# Reading an acidic, tryptophan-tipped surface: a minibinder against an Immunity 22 family protein

The target's chain ends in a tryptophan, and that large aromatic ring is the most distinctive feature of the surface studied here. Around it lie greasy and aromatic side chains and a good many acidic ones. The target is an Immunity 22 family protein from Bacillaceae; the binder is a 76-residue helical minibinder.

Target sequence: MKEKVSIWVGNFESKDEFLNYTNTEYTEDGDSISSNFEKDFNLIYYDRDLIEKEWVSQSKNNIKDLLKDFSYIDQLIQQFNYTNCEKKFNAAILIYNMEYNAKERKVKFKSNELEFVGVYQYRISIDDRW

Starting binder sequence: MKEAKEKPTLKDYEELKRAKELAKELEETDDSEIQLAKIKEIEKILEKIENKLPHDFTKLKLIIFYFLRKIKERNQ

Every structure and every verdict below comes from computation, not from the bench, so whether any of these designs really binds is unknown.

In the starting model, the binder's helices 1 and 3 do most of the touching. Helix 3 sets L62 against the target's L50, Y72 and Y96, while L60 and I63 lean on the target's W130. Binder K61 pairs with target D49. The starting design is the first reference, and each variant is compared with the best design so far.

## L62M/R69K

Two swaps on helix 3. L62 sits against target L50, Y72 and Y96; R69 forms a salt bridge with target E3. Is the L62M/R69K variant predicted to improve on the reference?

No, a step backward, so the reference stays. Neither new side chain has a placement the model is sure of. Both swaps are mild, and nothing here says which one matters.

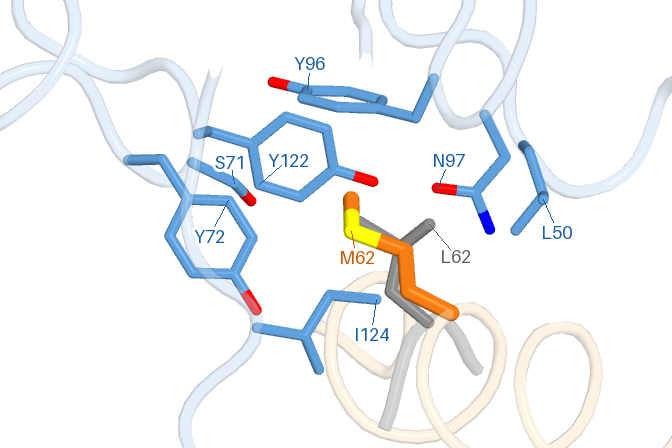
Close-up of L62M, with the old side chain in gray, the new one in orange and target residues, including L50, Y72 and Y96, in blue. In every panel, a dashed line is a polar contact in that particular model; only those that persist from model to model count as bonds in the text.

## E27S

E27, on helix 1, rests against target I126. Does shortening it to serine enhance predicted binding?

No, binding is essentially unaltered, and the reference stays. S27 only grazes I126, and binder K61 loses its packing against D49. The E27 contact probably contributes little.

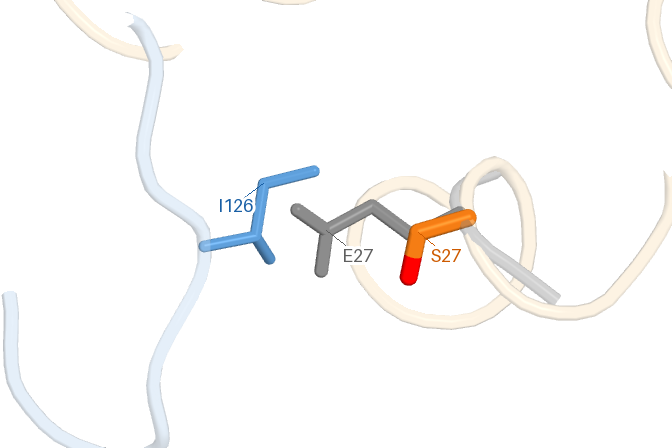
Close-up of E27S beside target I126.

## I63N

I63, on helix 3, nestles against target I126 and W130. Were the binder to carry I63N, how would it fare?

Likely worse than the reference, which stays. The model cannot place N63 with confidence. A polar side chain is probably a poor substitute for a greasy one between an isoleucine and a tryptophan.

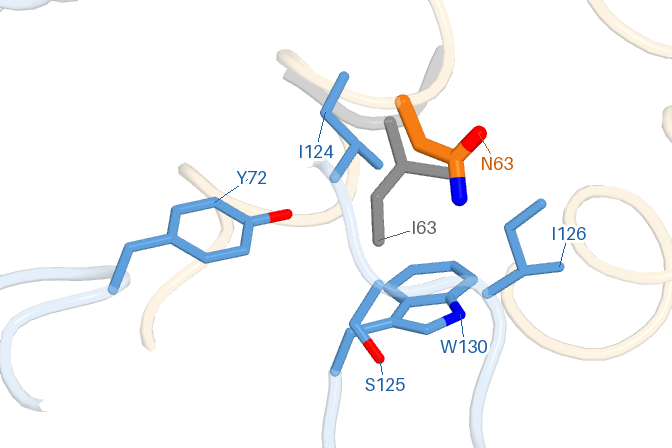
Close-up of I63N, with target residues including I126 and W130.

## L62K/R69K

Position 62 again, now with a charge, and R69K alongside. The old residues are the same: L62 against L50, Y72 and Y96, and R69 paired with E3. So if we introduce both, does predicted binding go down?

Yes, it drops, and the reference stays. Neither lysine is placed reliably. A charge among greasy and aromatic residues is a likely cost, though R69K may share the blame.

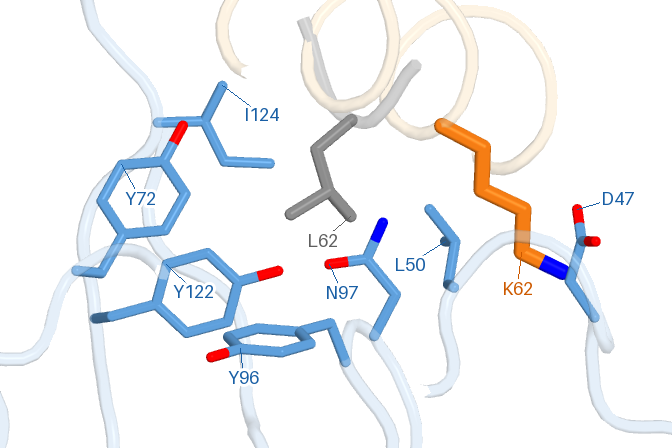
Close-up of L62K, with target residues including L50, Y72 and Y96.

## L62M

Here the methionine comes alone, replacing the leucine that touches target L50, Y72 and Y96. Where does the variant land relative to the reference?

Below it, by prediction, and the reference stays. This swap is enough to do harm without any change at R69. M62 has no dependable placement, so the contacts don't show why; perhaps leucine's shape simply suits the pocket better.

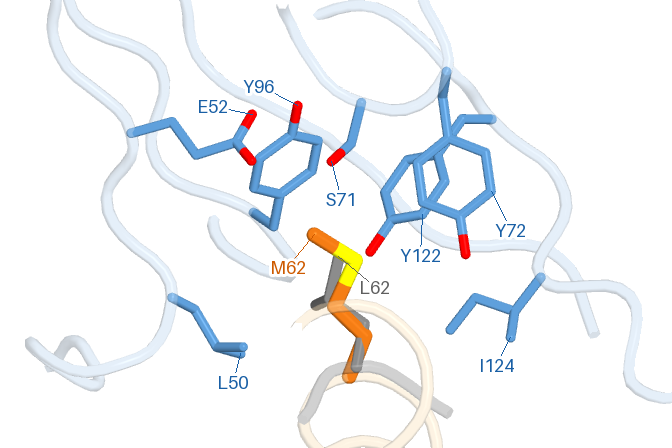
Close-up of L62M on its own, with target residues including L50, Y72 and Y96.

## L46A

L46 is on helix 2 and has no steady contact with the target. Should L46A go into the next round?

Yes; it seems to boost predicted binding, and L46A is carried forward in the new reference. A46 touches nothing on the target either, but contacts shift elsewhere. Binder E3 now pairs with target K15, A23 moves from W130 to I126, and H55 gains a hydrogen bond to E52. K24 loses its salt bridge with D128, and K59 its contact with Y72. This mixed exchange doesn't explain the gain.

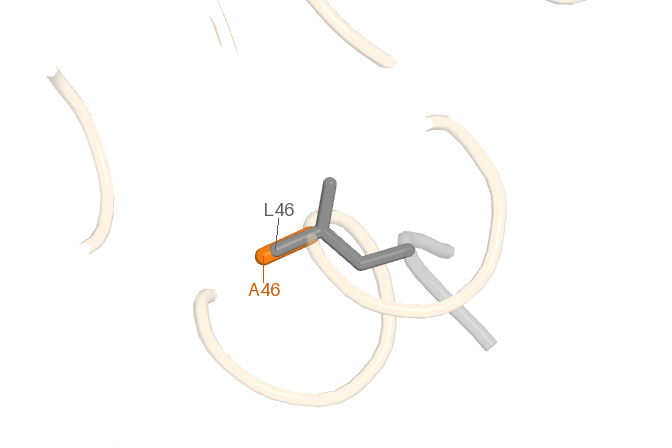
Close-up of L46A, where no target residue is close enough to be drawn.

## H55Y

H55, on helix 3, lies against target E52 and hydrogen-bonds both to it and to the backbone of D69. Is H55Y predicted to be an improvement?

No, a step backward; the reference stays. Y55 hydrogen-bonds to W130 instead, while binder D56 loses its own hydrogen bond to that residue. Tyrosine is polar too, but the new bond probably doesn't repay the lost ties to E52 and D69.

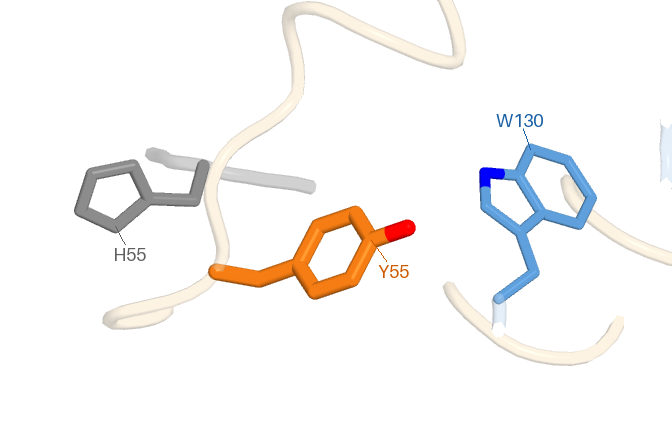
Close-up of H55Y near target W130, with the old binder laid onto the new pose.

## E50I/D56E

E50, on helix 2, sits near target D49, like charge facing like. D56, on helix 3, hydrogen-bonds to W130. Does changing both enhance predicted binding?

No, it reduces it by a wide margin, and the reference stays. Neither new side chain is confidently placed. Removing a repulsive neighbor sounds helpful, yet any such benefit is swamped. D56E keeps the charge but lengthens the side chain, which may disturb the bond to W130; the pair can't be separated.

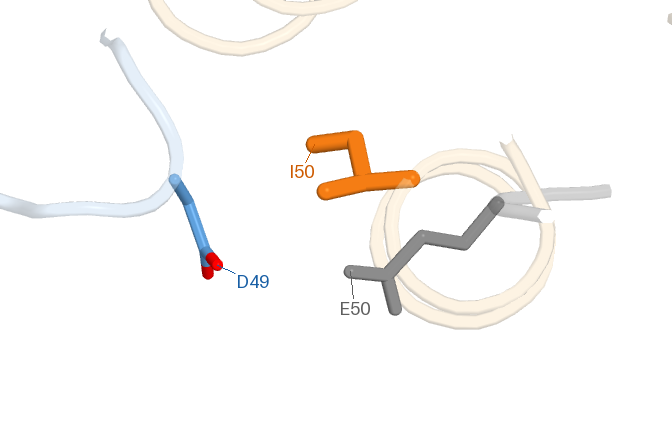
Close-up of E50I near target D49, with the variant laid onto the earlier design's pose.

## T58D

T58, on helix 3, hydrogen-bonds to target E52 and rests against it. Were the binder to carry T58D, how would it fare?

Likely worse than the reference, which stays. D58 still touches E52, but now as one negative charge beside another, a plausible source of the loss. New hydrogen bonds from K20 to the backbone of D127 and from K61 to the backbone of D49 don't rescue it.

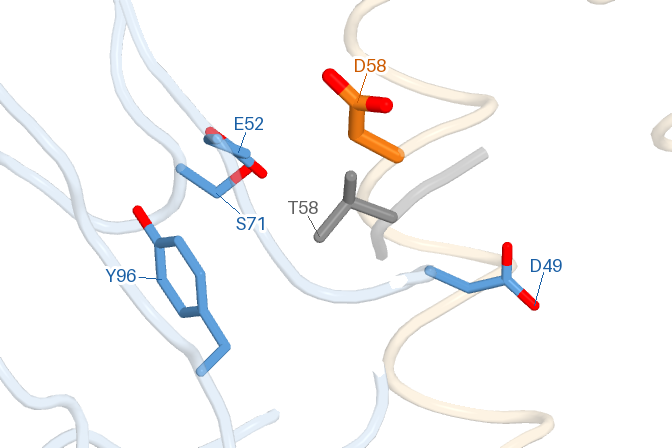
Close-up of T58D, with target residues D49, E52, S71 and Y96.

## L60V

L60, on helix 3, lies against target W130. So if we trim it to valine, does predicted binding go down?

Yes, it drops, and the reference stays. V60 still meets W130, but with a smaller greasy surface, which may be the cost. Nearby, D56 loses its hydrogen bond to W130 and A23 its contact with I126, while K59 gains a hydrogen bond to the backbone of R129.

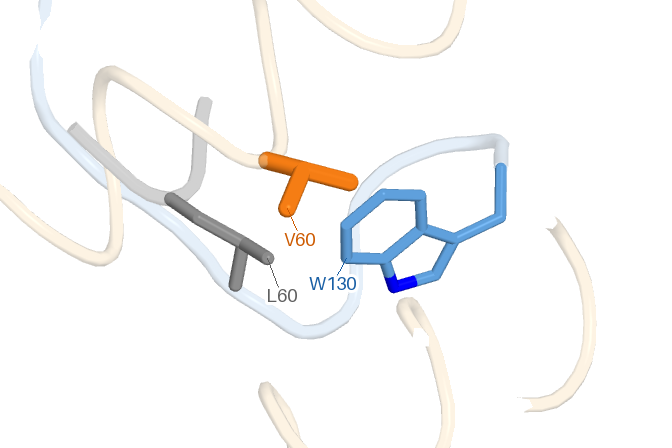
Close-up of L60V against target W130.

## F57H/L62K

F57, on helix 3, touches target D49. L62 now reaches Y122 as well as L50, Y72 and Y96. Where does the double variant land?

Far below the reference, by prediction, so the reference stays. Neither new residue is placed with confidence. Lysine at 62 again puts a charge in greasy surroundings, a likely part of the problem, but F57H's share is unknown.

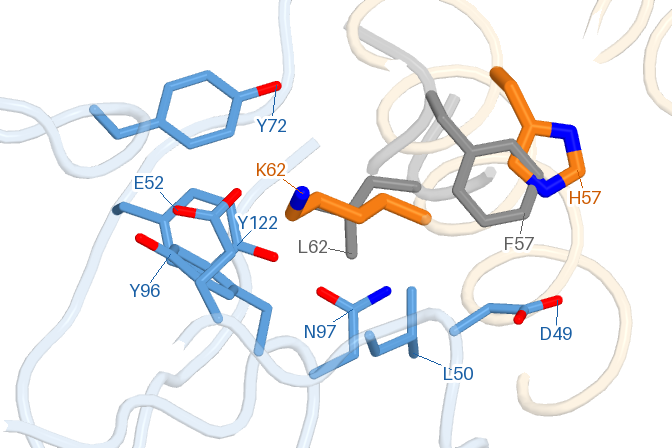
Close-up of L62K and F57H, with target residues including D49, L50, Y72 and Y96.

## H55S/K59S

H55 holds E52 and the backbone of D69; K59 lies along target S71 and W130. Should the two serines go into the next round?

No; they seem to undermine predicted binding badly, and the reference stays. The model settles on no firm position for either serine. Both are too short to reach as far as the originals, which probably costs contacts, though the damage can't be divided between them.

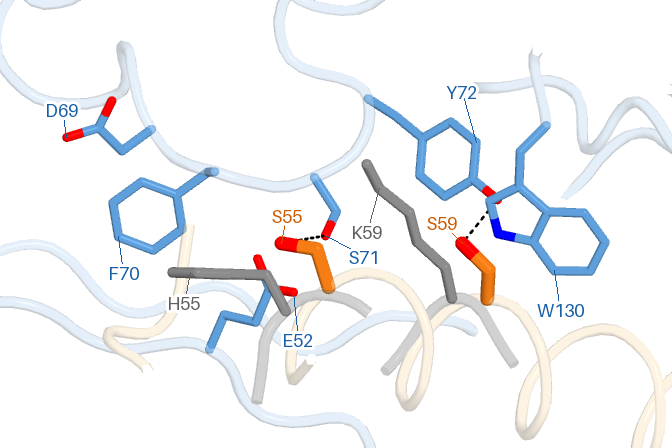
Close-up of H55S and K59S, with target residues including E52, D69, S71 and W130.

## T58R

T58, which hydrogen-bonds to target E52, now becomes a positive residue. Is T58R predicted to be an improvement?

No, a step backward; the reference stays. R58 does form a salt bridge with E52, yet L62 loses its contact with Y122. Opposite charge alone evidently isn't enough here; arginine's bulk may be a burden.

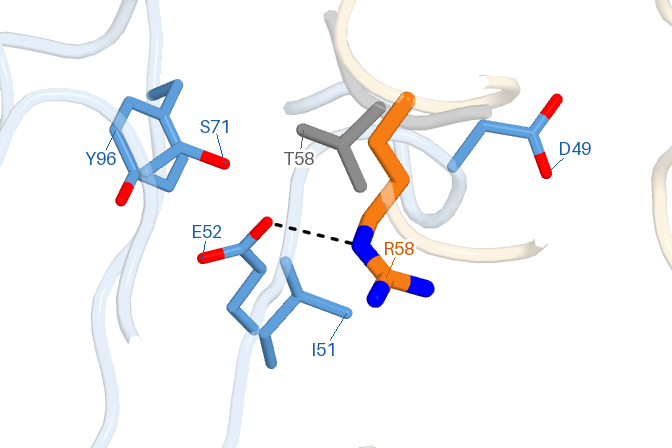
Close-up of T58R, with target residues including E52 and Y96.

## T58V/F67Y

T58 has its hydrogen bond to E52, and F67, also on helix 3, touches target I126. Does swapping both enhance predicted binding?

Yes, it does, and both swaps join L46A in the new reference. V58 lies against E52 and Y96, while Y67 only brushes I126. K24 regains its salt bridge with D128, H55 reaches F70, and K59 reaches Y72. Valine's greasy contact with Y96 may help, but F67Y can't be ruled in or out as a contributor.

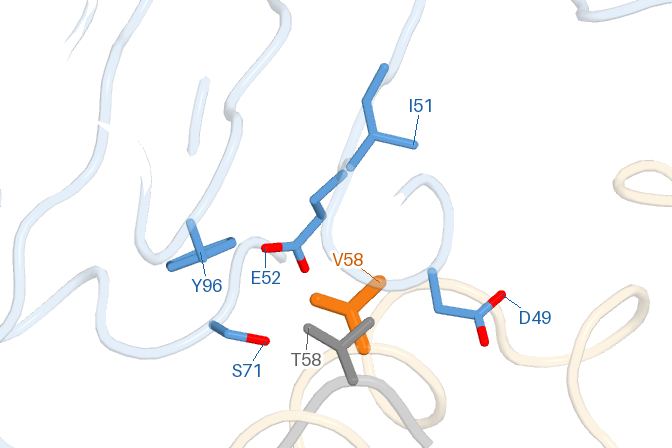
Close-up of T58V, with target residues including E52 and Y96.

## F65V

F65, on helix 3, makes only a marginal contact with target N97. Were the binder to carry F65V, how would it fare?

Likely better than the reference, so F65V is carried forward too. V65 makes the same faint contact with N97, and nothing else at the interface changes notably. The contacts leave this gain unexplained.

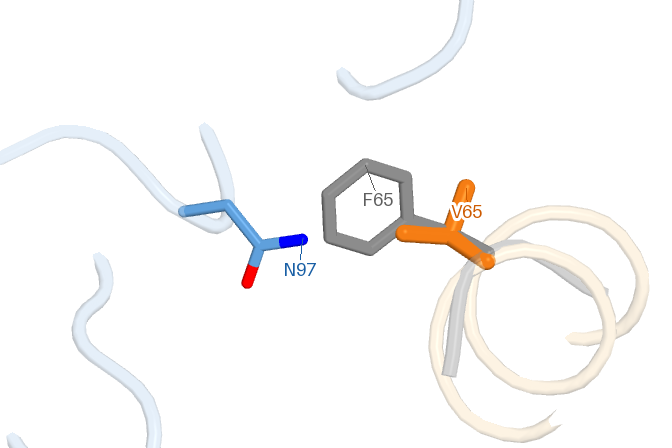
Close-up of F65V near target N97.

## E27W

E27 now hydrogen-bonds to the backbone of target I126 and rests against that residue, with the like charge of D127 nearby. So if we introduce tryptophan, does predicted binding go down?

No, it holds steady, and the reference stays. W27 spreads over I124, S125 and I126. The broader contact may roughly offset the lost hydrogen bond.

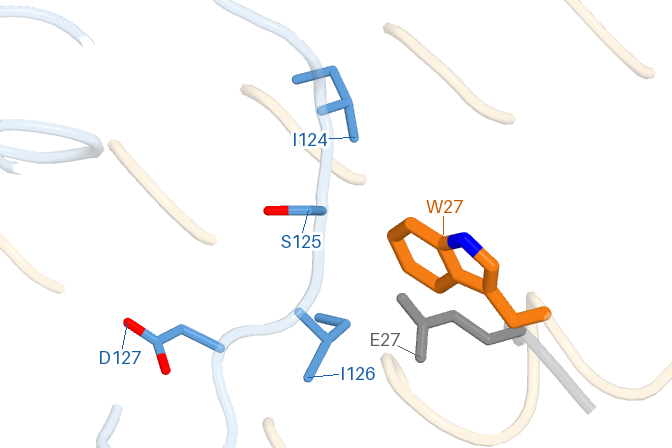
Close-up of E27W, with target residues I124, S125, I126 and D127.

## F57E/L62A

F57 now scarcely meets target D49, while L62 still fills the space by L50, Y72 and Y96. Where does the double variant land?

Far below the reference, by prediction, and the reference stays. E57 has no steady contact, and A62 touches only I124. H55 gains hydrogen bonds to S71 and the backbone of D69, but K20 loses its bond to the backbone of W130. Alanine is probably too small to replace leucine's greasy contacts, though F57E may add to the harm.

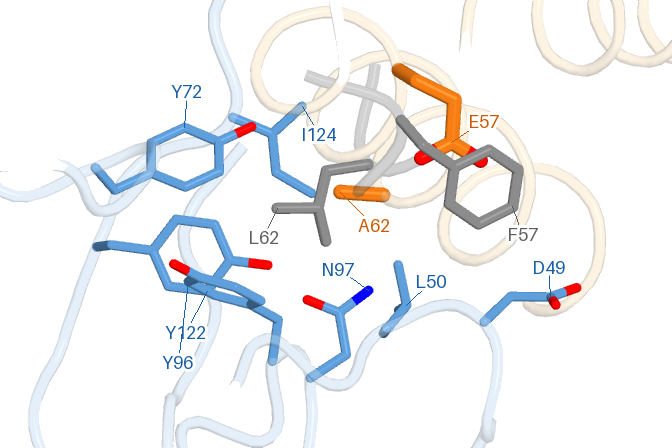
Close-up of L62A and F57E, with target residues including D49, L50, Y72, Y96 and I124.

## The best design, and what this target wants

The best design overall is the start plus L46A, T58V/F67Y and F65V, and it is predicted to be far better than the start.

Final binder sequence: MKEAKEKPTLKDYEELKRAKELAKELEETDDSEIQLAKIKEIEKIAEKIENKLPHDFVKLKLIIVYYLRKIKERNQ

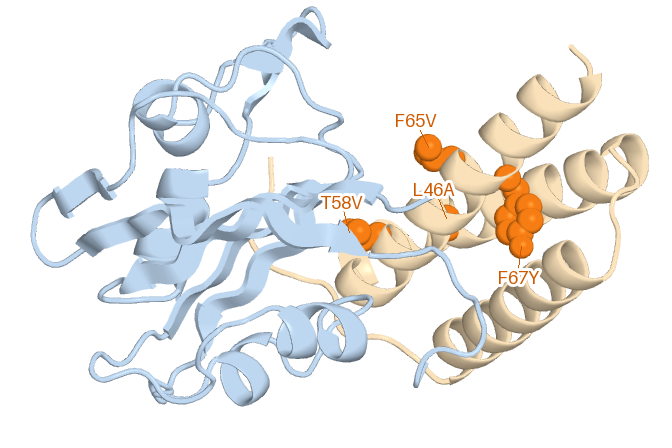
The whole final complex, with the target in pale blue, the binder in pale orange and the side chains that differ from the start as orange spheres.

The predictions favor a greasy core on helix 3. Leucine at 62 is the clearest case: methionine is worse even alone, and lysine and alanine fail in company with other swaps. L60 and I63 serve W130, where a shorter or polar side chain looks costly.

Around that core, the acidic target rewards well-placed polar partners. H55 looks worth keeping for E52 and D69, and K59 probably matters beside S71 and W130, though it was changed only together with H55. K61 pairs with D49 but was never tested. Position 58 seems to prefer a small, uncharged side chain: both charges lose, whatever their sign, and valine wins, but only alongside F67Y.

Position 27 is forgiving, accepting serine or tryptophan without clear change. The roles of E50, D56, F57 and R69 remain open, since each was changed only in a pair. Finally, L46A and F65V are reminders that a predicted gain can come from residues that hardly touch the target, even when the contacts offer no reason.